Fitting a minibinder to an HPt domain

A protein surface that mixes oily and charged side chains poses an awkward chemical problem. A binder gains by covering the oily groups, but it pays for any charge it cuts off from water without supplying a partner. The target here, an HPt domain-containing protein from Flavobacteriaceae, offers such a site, with leucines and a phenylalanine among lysines and acidic residues on its helices.

Target sequence: MKYSLDKLNELSGGDNEFNASVIETFLLETPEDLAKLQKSVSNKEFDLIYQFAHKIKPNADLLGIETVREHMLAMEGHARGDKDIDAINSLLKEAESELQNAFSEFKAYLR

Starting minibinder, 75 residues: SPESREEKLRAMLEAVERLREKLRRAGGSEERRRLRIALSYAIALLTAAIRNPNVPVDVVSELIEVKVEEAEAAQ

The two are predicted to dock like this:
């Protein structure tokens, strides 16, 4: 799998049931959070952009989805700083692609 | 830092207590179900962070706080 589970395993002590629970929560919640983030960006609702980027970021971090972690952090900064919507859109497009790959790989991992 | 880790653990415990309080006060069956799931997840995260001193406590703290923020926003 492309994504390292080192942080998750440090947290769980290698407990596979705990790891699966974290991954299942990610797969359950993150597609909806991404959809809300996409809508917030489309509507230029910067407080909501911050909110949903902030929510996705720590899950991506724990699961080793480093590109998404970095892009969510950058989106948070733009949303509360310069409000550069073009930069936010570019970051979102890249994060969407990586999240779709992560959903596929983590679904296969749980099998 | 040990002080930073201990402060984060204390904040996580307070967040878990806030979720527990919200569950205690919840009236609807669906709201209670969601809060039980969030609370169970937050307790598991906090327990893991307490047991494993090398754990990424900043990330775990953010995960728990997001659950509290969701519970508060749903009101």

All structures and binding outcomes here are computed rather than measured, and could be mistaken. Each variant is made from the running best and compared with it, beginning with the starting design.

Problem: How does E70K, in the binder's third helix, rate as a change to binding?

Solution: Very harmful, the prediction says. Binder Glu70 sits near the like-charged target Asp33, but also rests against target Lys55 and forms a salt bridge with it. Lysine probably turns that attraction into repulsion, though no reliable bound structure emerges to confirm it. Glu70 stays.

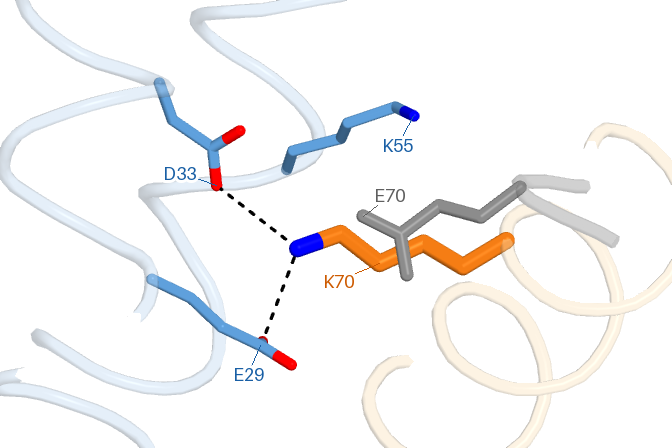
E70K near target Glu29, Asp33 and Lys55, with the old side chain gray, the new one orange and target residues blue. The close-ups each come from a single predicted structure, whose polar contacts are dashed; some don't hold up in repeat predictions, and the text doesn't count them.

Problem: How does E62F, also in the third helix, change binding?

Solution: It sharply erodes predicted binding. Binder Glu62 pairs with target Lys57 and lies against target Pro58. Phenylalanine removes the charge and adds a bulky ring. The variant cannot be placed with confidence, so this result alone does not separate the two effects.

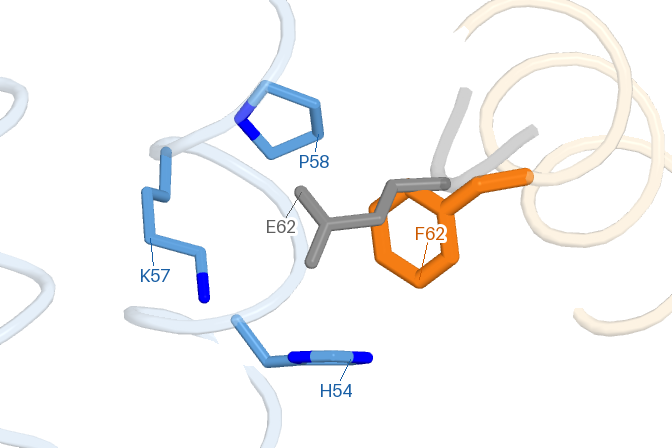
E62F beside target His54, Lys57 and Pro58.

Problem: Which binds more strongly, E62Q or the running best?

Solution: Neither; they look equivalent in the prediction. Glutamine keeps the contact with target Pro58 and gives up the salt bridge to Lys57. The charge therefore seems dispensable, which suggests that phenylalanine's trouble is its bulk or oiliness. The running best keeps Glu62.

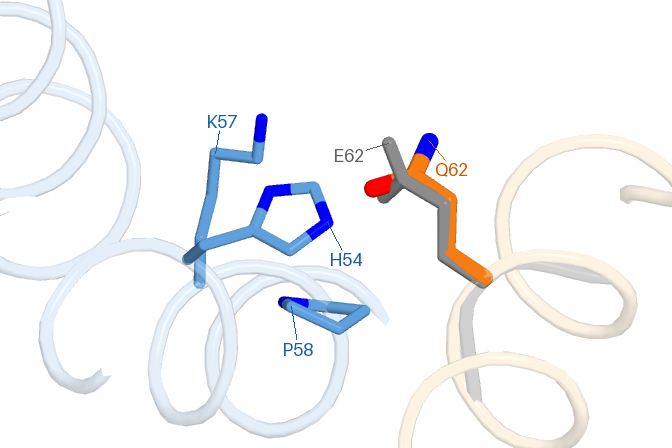
E62Q beside target His54, Lys57 and Pro58.

Problem: Does V66A make the association less stable?

Solution: Yes, it is predicted to be much less stable. Binder Val66, in the third helix, leans on target Lys55, whose long hydrocarbon stem can suit a nonpolar neighbor. Alanine may be too short to reach it, and the variant has no dependable docked arrangement.

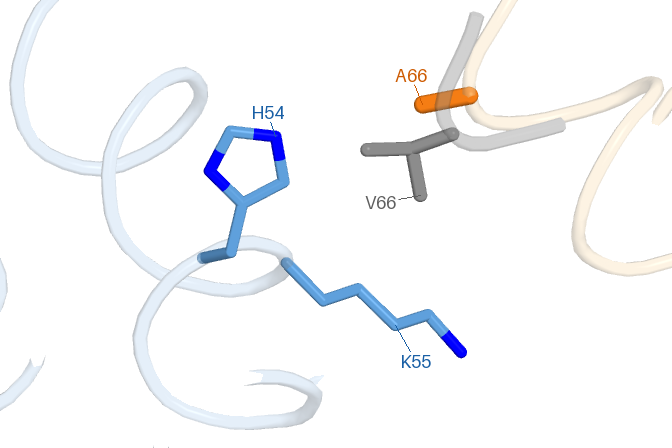
V66A with target His54 and Lys55.

Problem: Is N52L, in the loop between the binder's second and third helices, tolerated without loss of affinity?

Solution: Yes, and predicted affinity even improves. Asn52 hydrogen-bonds to the backbone of target Leu11. A leucine side chain cannot, and it rests on target Ser12 instead. Binder Ala48, Val55 and Val60 leave Leu11, while binder Leu45 and Ala48 meet target Phe18 and binder Arg51 pairs with target Asp15. The gain may come from this wider rearrangement. N52L is carried forward.

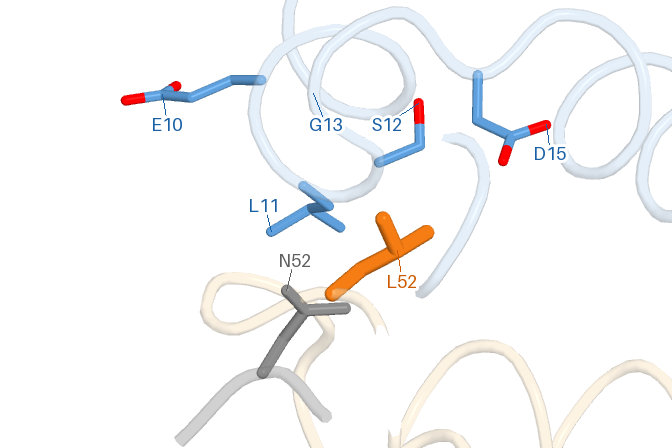
N52L among target Glu10, Leu11, Ser12, Gly13 and Asp15.

Problem: Would Y41F be preferred over the running best?

Solution: No, the running best is expected to bind far better. Binder Tyr41, in the second helix, lies on target Val22 and Thr25. Phenylalanine lacks only the hydroxyl, yet the variant finds no convincing placement. That polar tip may matter, but the packing contacts do not explain why.

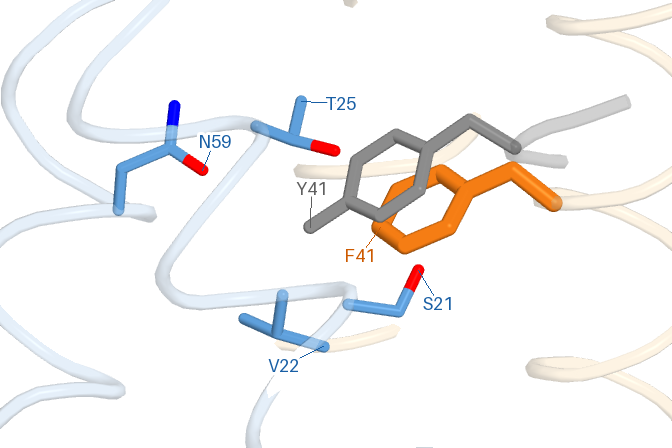
Y41F near target Ser21, Val22, Thr25 and Asn59.

Problem: How does the loop substitution N54I rate?

Solution: Most likely very harmful to binding, as modelled. Binder Asn54 touches target Leu11, which might seem a good partner for isoleucine, but no trustworthy complex results. Asparagine adopts turn conformations that isoleucine resists, so the cost may lie in the loop's shape.

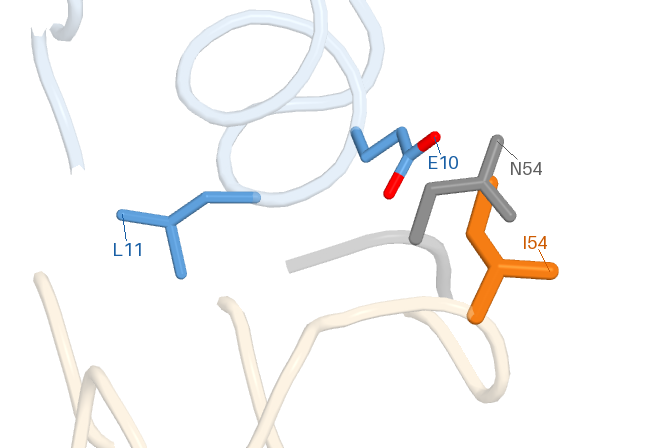
N54I with target Glu10 and Leu11.

Problem: What does V59F do to binding?

Solution: Predicted binding falls steeply. Binder Val59, in the third helix, nestles against target Pro58, Asp61 and Leu62. Phenylalanine is also nonpolar but much larger, and probably overfills the space. Where this variant would sit remains uncertain.

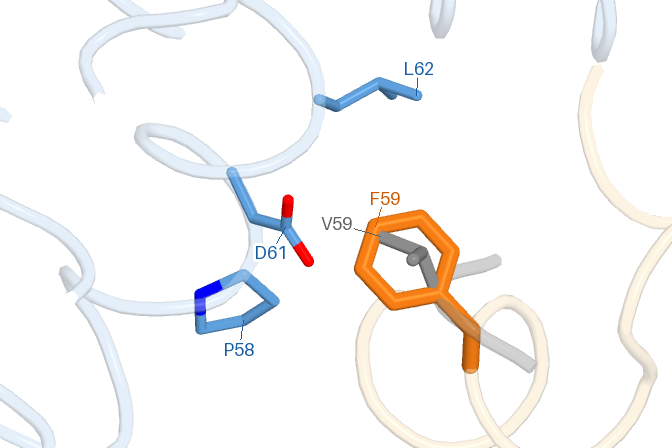
V59F against target Pro58, Asp61 and Leu62.

Problem: Which holds the target more strongly, A44L or the running best?

Solution: The variant appears stronger in the prediction. Binder Ala44, in the second helix, only grazes target Phe18 and Ser21, whereas leucine reaches Phe18 properly, plausibly covering more of its oily ring. Binder Ala48, Val55 and Val60 also regain target Leu11. In exchange, binder Leu45, Arg51 and Leu52 lose their hold on target Phe18, Asp15 and Ser12, respectively. The running best becomes A44L+N52L.

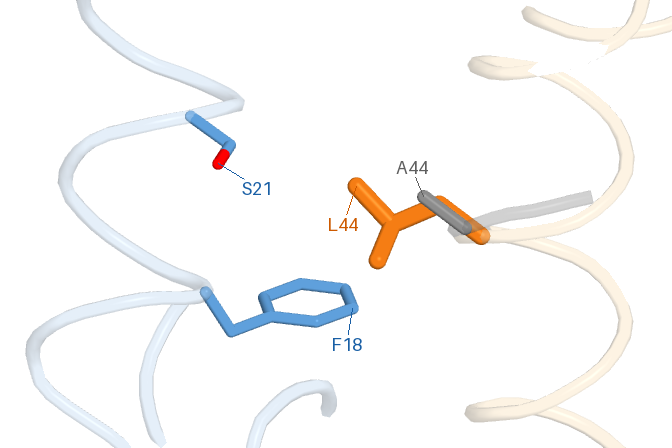
A44L beside target Phe18 and Ser21.

Problem: Does L45I destabilize the complex?

Solution: Yes, severely, by prediction. Binder Leu45, in the second helix, now merely brushes target Leu11 and Phe18, so its contacts do not explain why the variant lacks a credible binding mode. Isoleucine branches closer to the backbone and might disturb the binder's own packing.

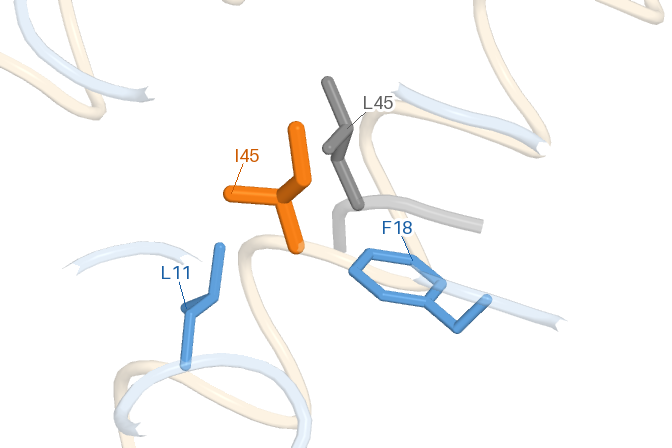
L45I near target Leu11 and Phe18.

Problem: Can the binder take E70R without losing affinity?

Solution: No, much of the predicted affinity is lost, and no reliable complex emerges. Binder Glu70 still bridges to target Lys55 while sitting near target Asp33. Arginine could in principle pair with that aspartate, but both positive replacements fare badly, suggesting that Lys55 is the partner that matters.

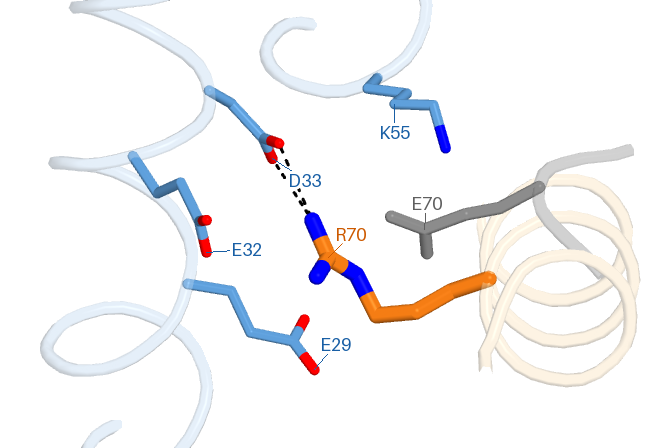
E70R among target Glu29, Glu32, Asp33 and Lys55.

Problem: Would L52N, which restores the original loop residue, be preferred for engaging the target?

Solution: Yes, it is predicted to bind better. With Leu44 in place, binder Leu52 only skims target Glu10, Leu11 and Gly13, and asparagine recovers the hydrogen bond to the Leu11 backbone. Binder Pro56 meets target Lys7 and binder Glu69 hydrogen-bonds to target His54, although binder Lys67 nears the like-charged target Lys55. The better residue at position 52 seems to depend on position 44. The running best now carries A44L alone.

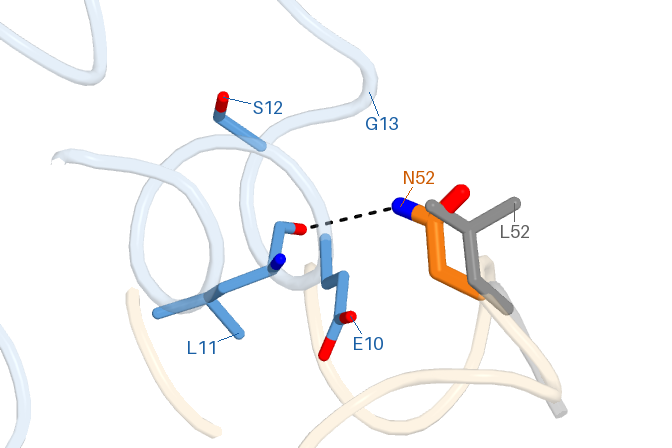
L52N with target Glu10, Leu11, Ser12 and Gly13.

Problem: How does K67Y, in the third helix, rate as a modification?

Solution: Harmful to predicted binding. Binder Lys67 forms a salt bridge with target Glu29 despite the nearby target Lys55. Tyrosine hydrogen-bonds to target Glu29 and Asn59 and lies along Lys55. Elsewhere, binder Arg33 pairs with target Glu32, but binder Glu30 and Arg34 approach like charges on target Glu32 and Lys36, and binder Pro56 lets go of target Lys7, Glu10 and Leu11. These distant costs may outweigh the local gains.

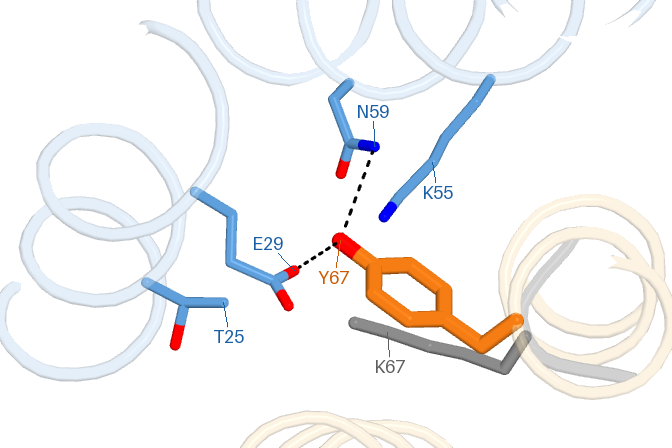
K67Y near target Thr25, Glu29, Lys55 and Asn59.

Problem: How does L63I affect binding?

Solution: It boosts computed binding. From the binder's third helix, both side chains press on target Pro58, Asn59 and Leu62. Binder Pro56 loses target Glu10, and binder Glu69 loses its bond to target His54. Isoleucine may fit more snugly, but the contacts do not account for the gain. The running best becomes A44L+L63I.

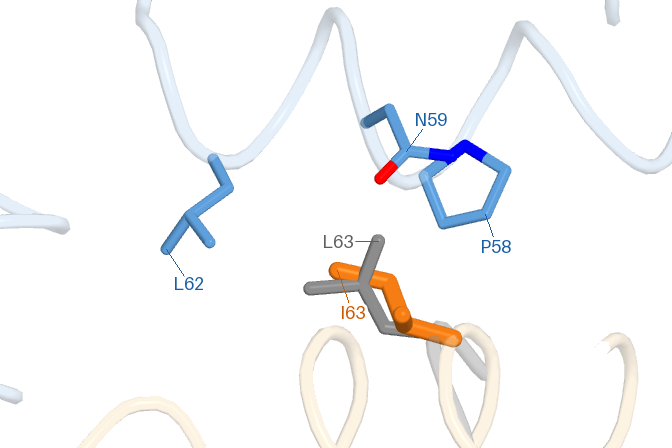
L63I against target Pro58, Asn59 and Leu62.

Problem: With binder Ile63 in place, which is stronger, K67Y or the running best?

Solution: Neither; their predicted binding is about equal. Tyrosine again hydrogen-bonds to target Glu29 and rests on Lys55, now without the Asn59 bond. Binder Ile37 gains target Leu28 and Glu29, and binder Leu44 gains target Ser21. This may offset binder Pro56 leaving target Lys7 and binder Glu62 leaving target His54. Lys67 stays.

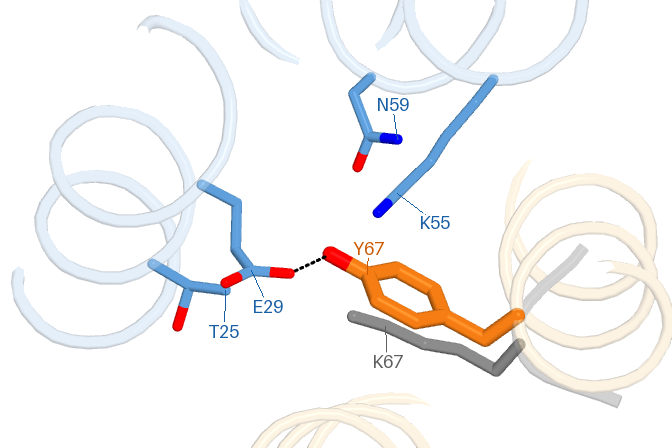
K67Y with target Thr25, Glu29, Lys55 and Asn59.

Problem: Does the loop substitution V55A make the association less stable?

Solution: No, the modelled association becomes more stable. Alanine touches target Leu11 as valine does, and its smaller size may let the loop settle closer. Binder Leu45, Asn52 and Asn54 gain packing against target Phe18, Leu11 and Glu10, respectively. Binder Lys67 and Glu70 also move clear of the like charges on target Lys55 and Asp33. V55A joins the running best.

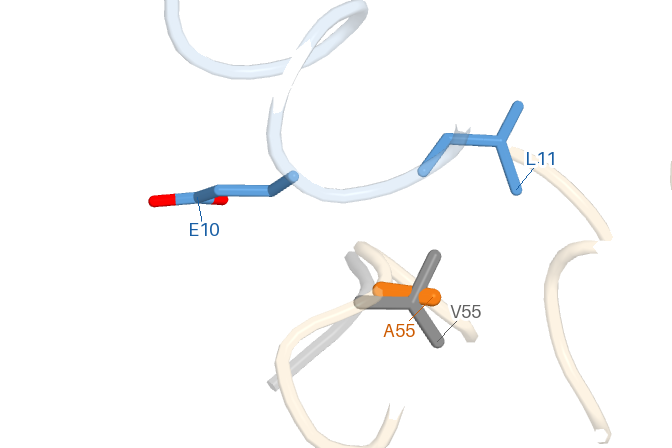
V55A beside target Glu10 and Leu11.

Problem: Is N52H tolerated with affinity intact?

Solution: No, predicted affinity drops greatly. Binder Asn52 both touches target Leu11 and bonds to its backbone. With histidine the binder docks differently, putting this residue against target Ser21 and Glu24. Since leucine does well here in an earlier variant, the lost hydrogen bond is probably not the whole story; the ring may fit this loop poorly.

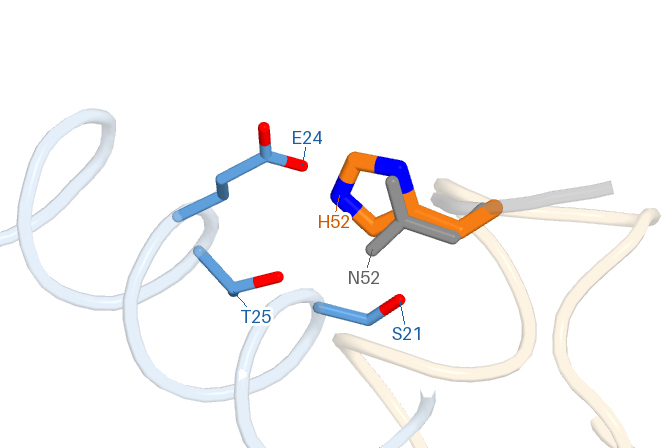
N52H with target Ser21, Glu24 and Thr25, the old binder laid onto the new pose.

Problem: Would A48G be preferred over the running best?

Solution: No; neither is predicted to bind better. Binder Ala48, in the second helix, contacts target Leu11 and Phe18, which glycine scarcely reaches. Binder Leu45 and Asn54 slip from target Phe18 and Glu10, and the like-charge approaches at binder Lys67 and Glu70 return. The contacts do not explain why this costs so little. Ala48 stays.

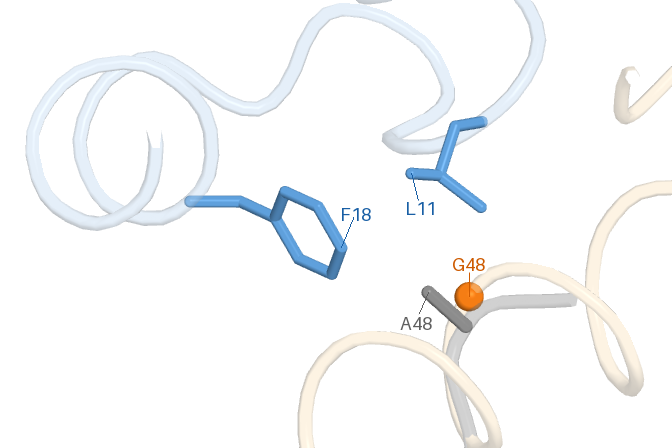
A48G near target Leu11 and Phe18.

The best design overall is A44L+V55A+L63I, which is predicted to bind far better than the starting design.

Final sequence: SPESREEKLRAMLEAVERLREKLRRAGGSEERRRLRIALSYAILLLTAAIRNPNAPVDVVSEIIEVKVEEAEAAQ

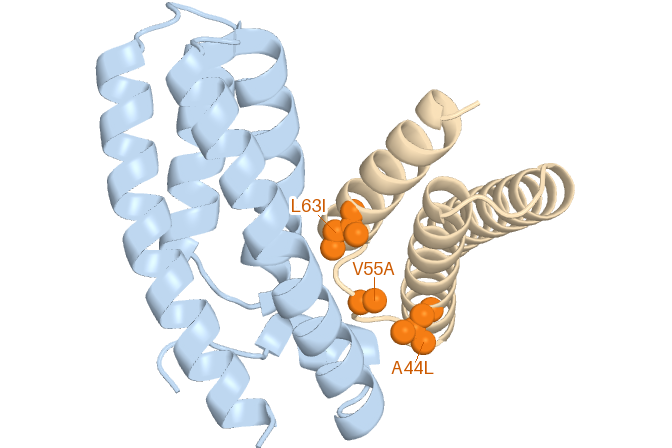
The whole final complex, with the target pale blue, the binder pale orange and the side chains that differ from the start as orange spheres.

For this target, the predictions favor carefully sized side chains on two helices and the loop between them. On the binder's second helix, they favor Tyr41, hydroxyl included, over target Val22 and Thr25, and leucines at positions 44 and 45 against target Phe18. In the loop, they favor a small Ala55 on target Leu11, asparagine at position 54 and, once Leu44 is present, Asn52 bonding to the Leu11 backbone.

On the third helix, the preference is for compact, branched side chains: Val59 and Ile63 around target Pro58 and Leu62, and Val66 on target Lys55. That lysine also appears to want an acidic partner at binder position 70. Other places are more forgiving, since the binder accepts glutamine at 62 and glycine at 48, while tyrosine at 67 at best matches the lysine that pairs with target Glu29.

The predictions argue against a positive charge at binder position 70, phenylalanine at 41, 59 or 62, histidine at 52, isoleucine at 45 or 54, and alanine at 66. They also favor revisiting a position after the rest of the interface changes, because the preferred side chain can change with it.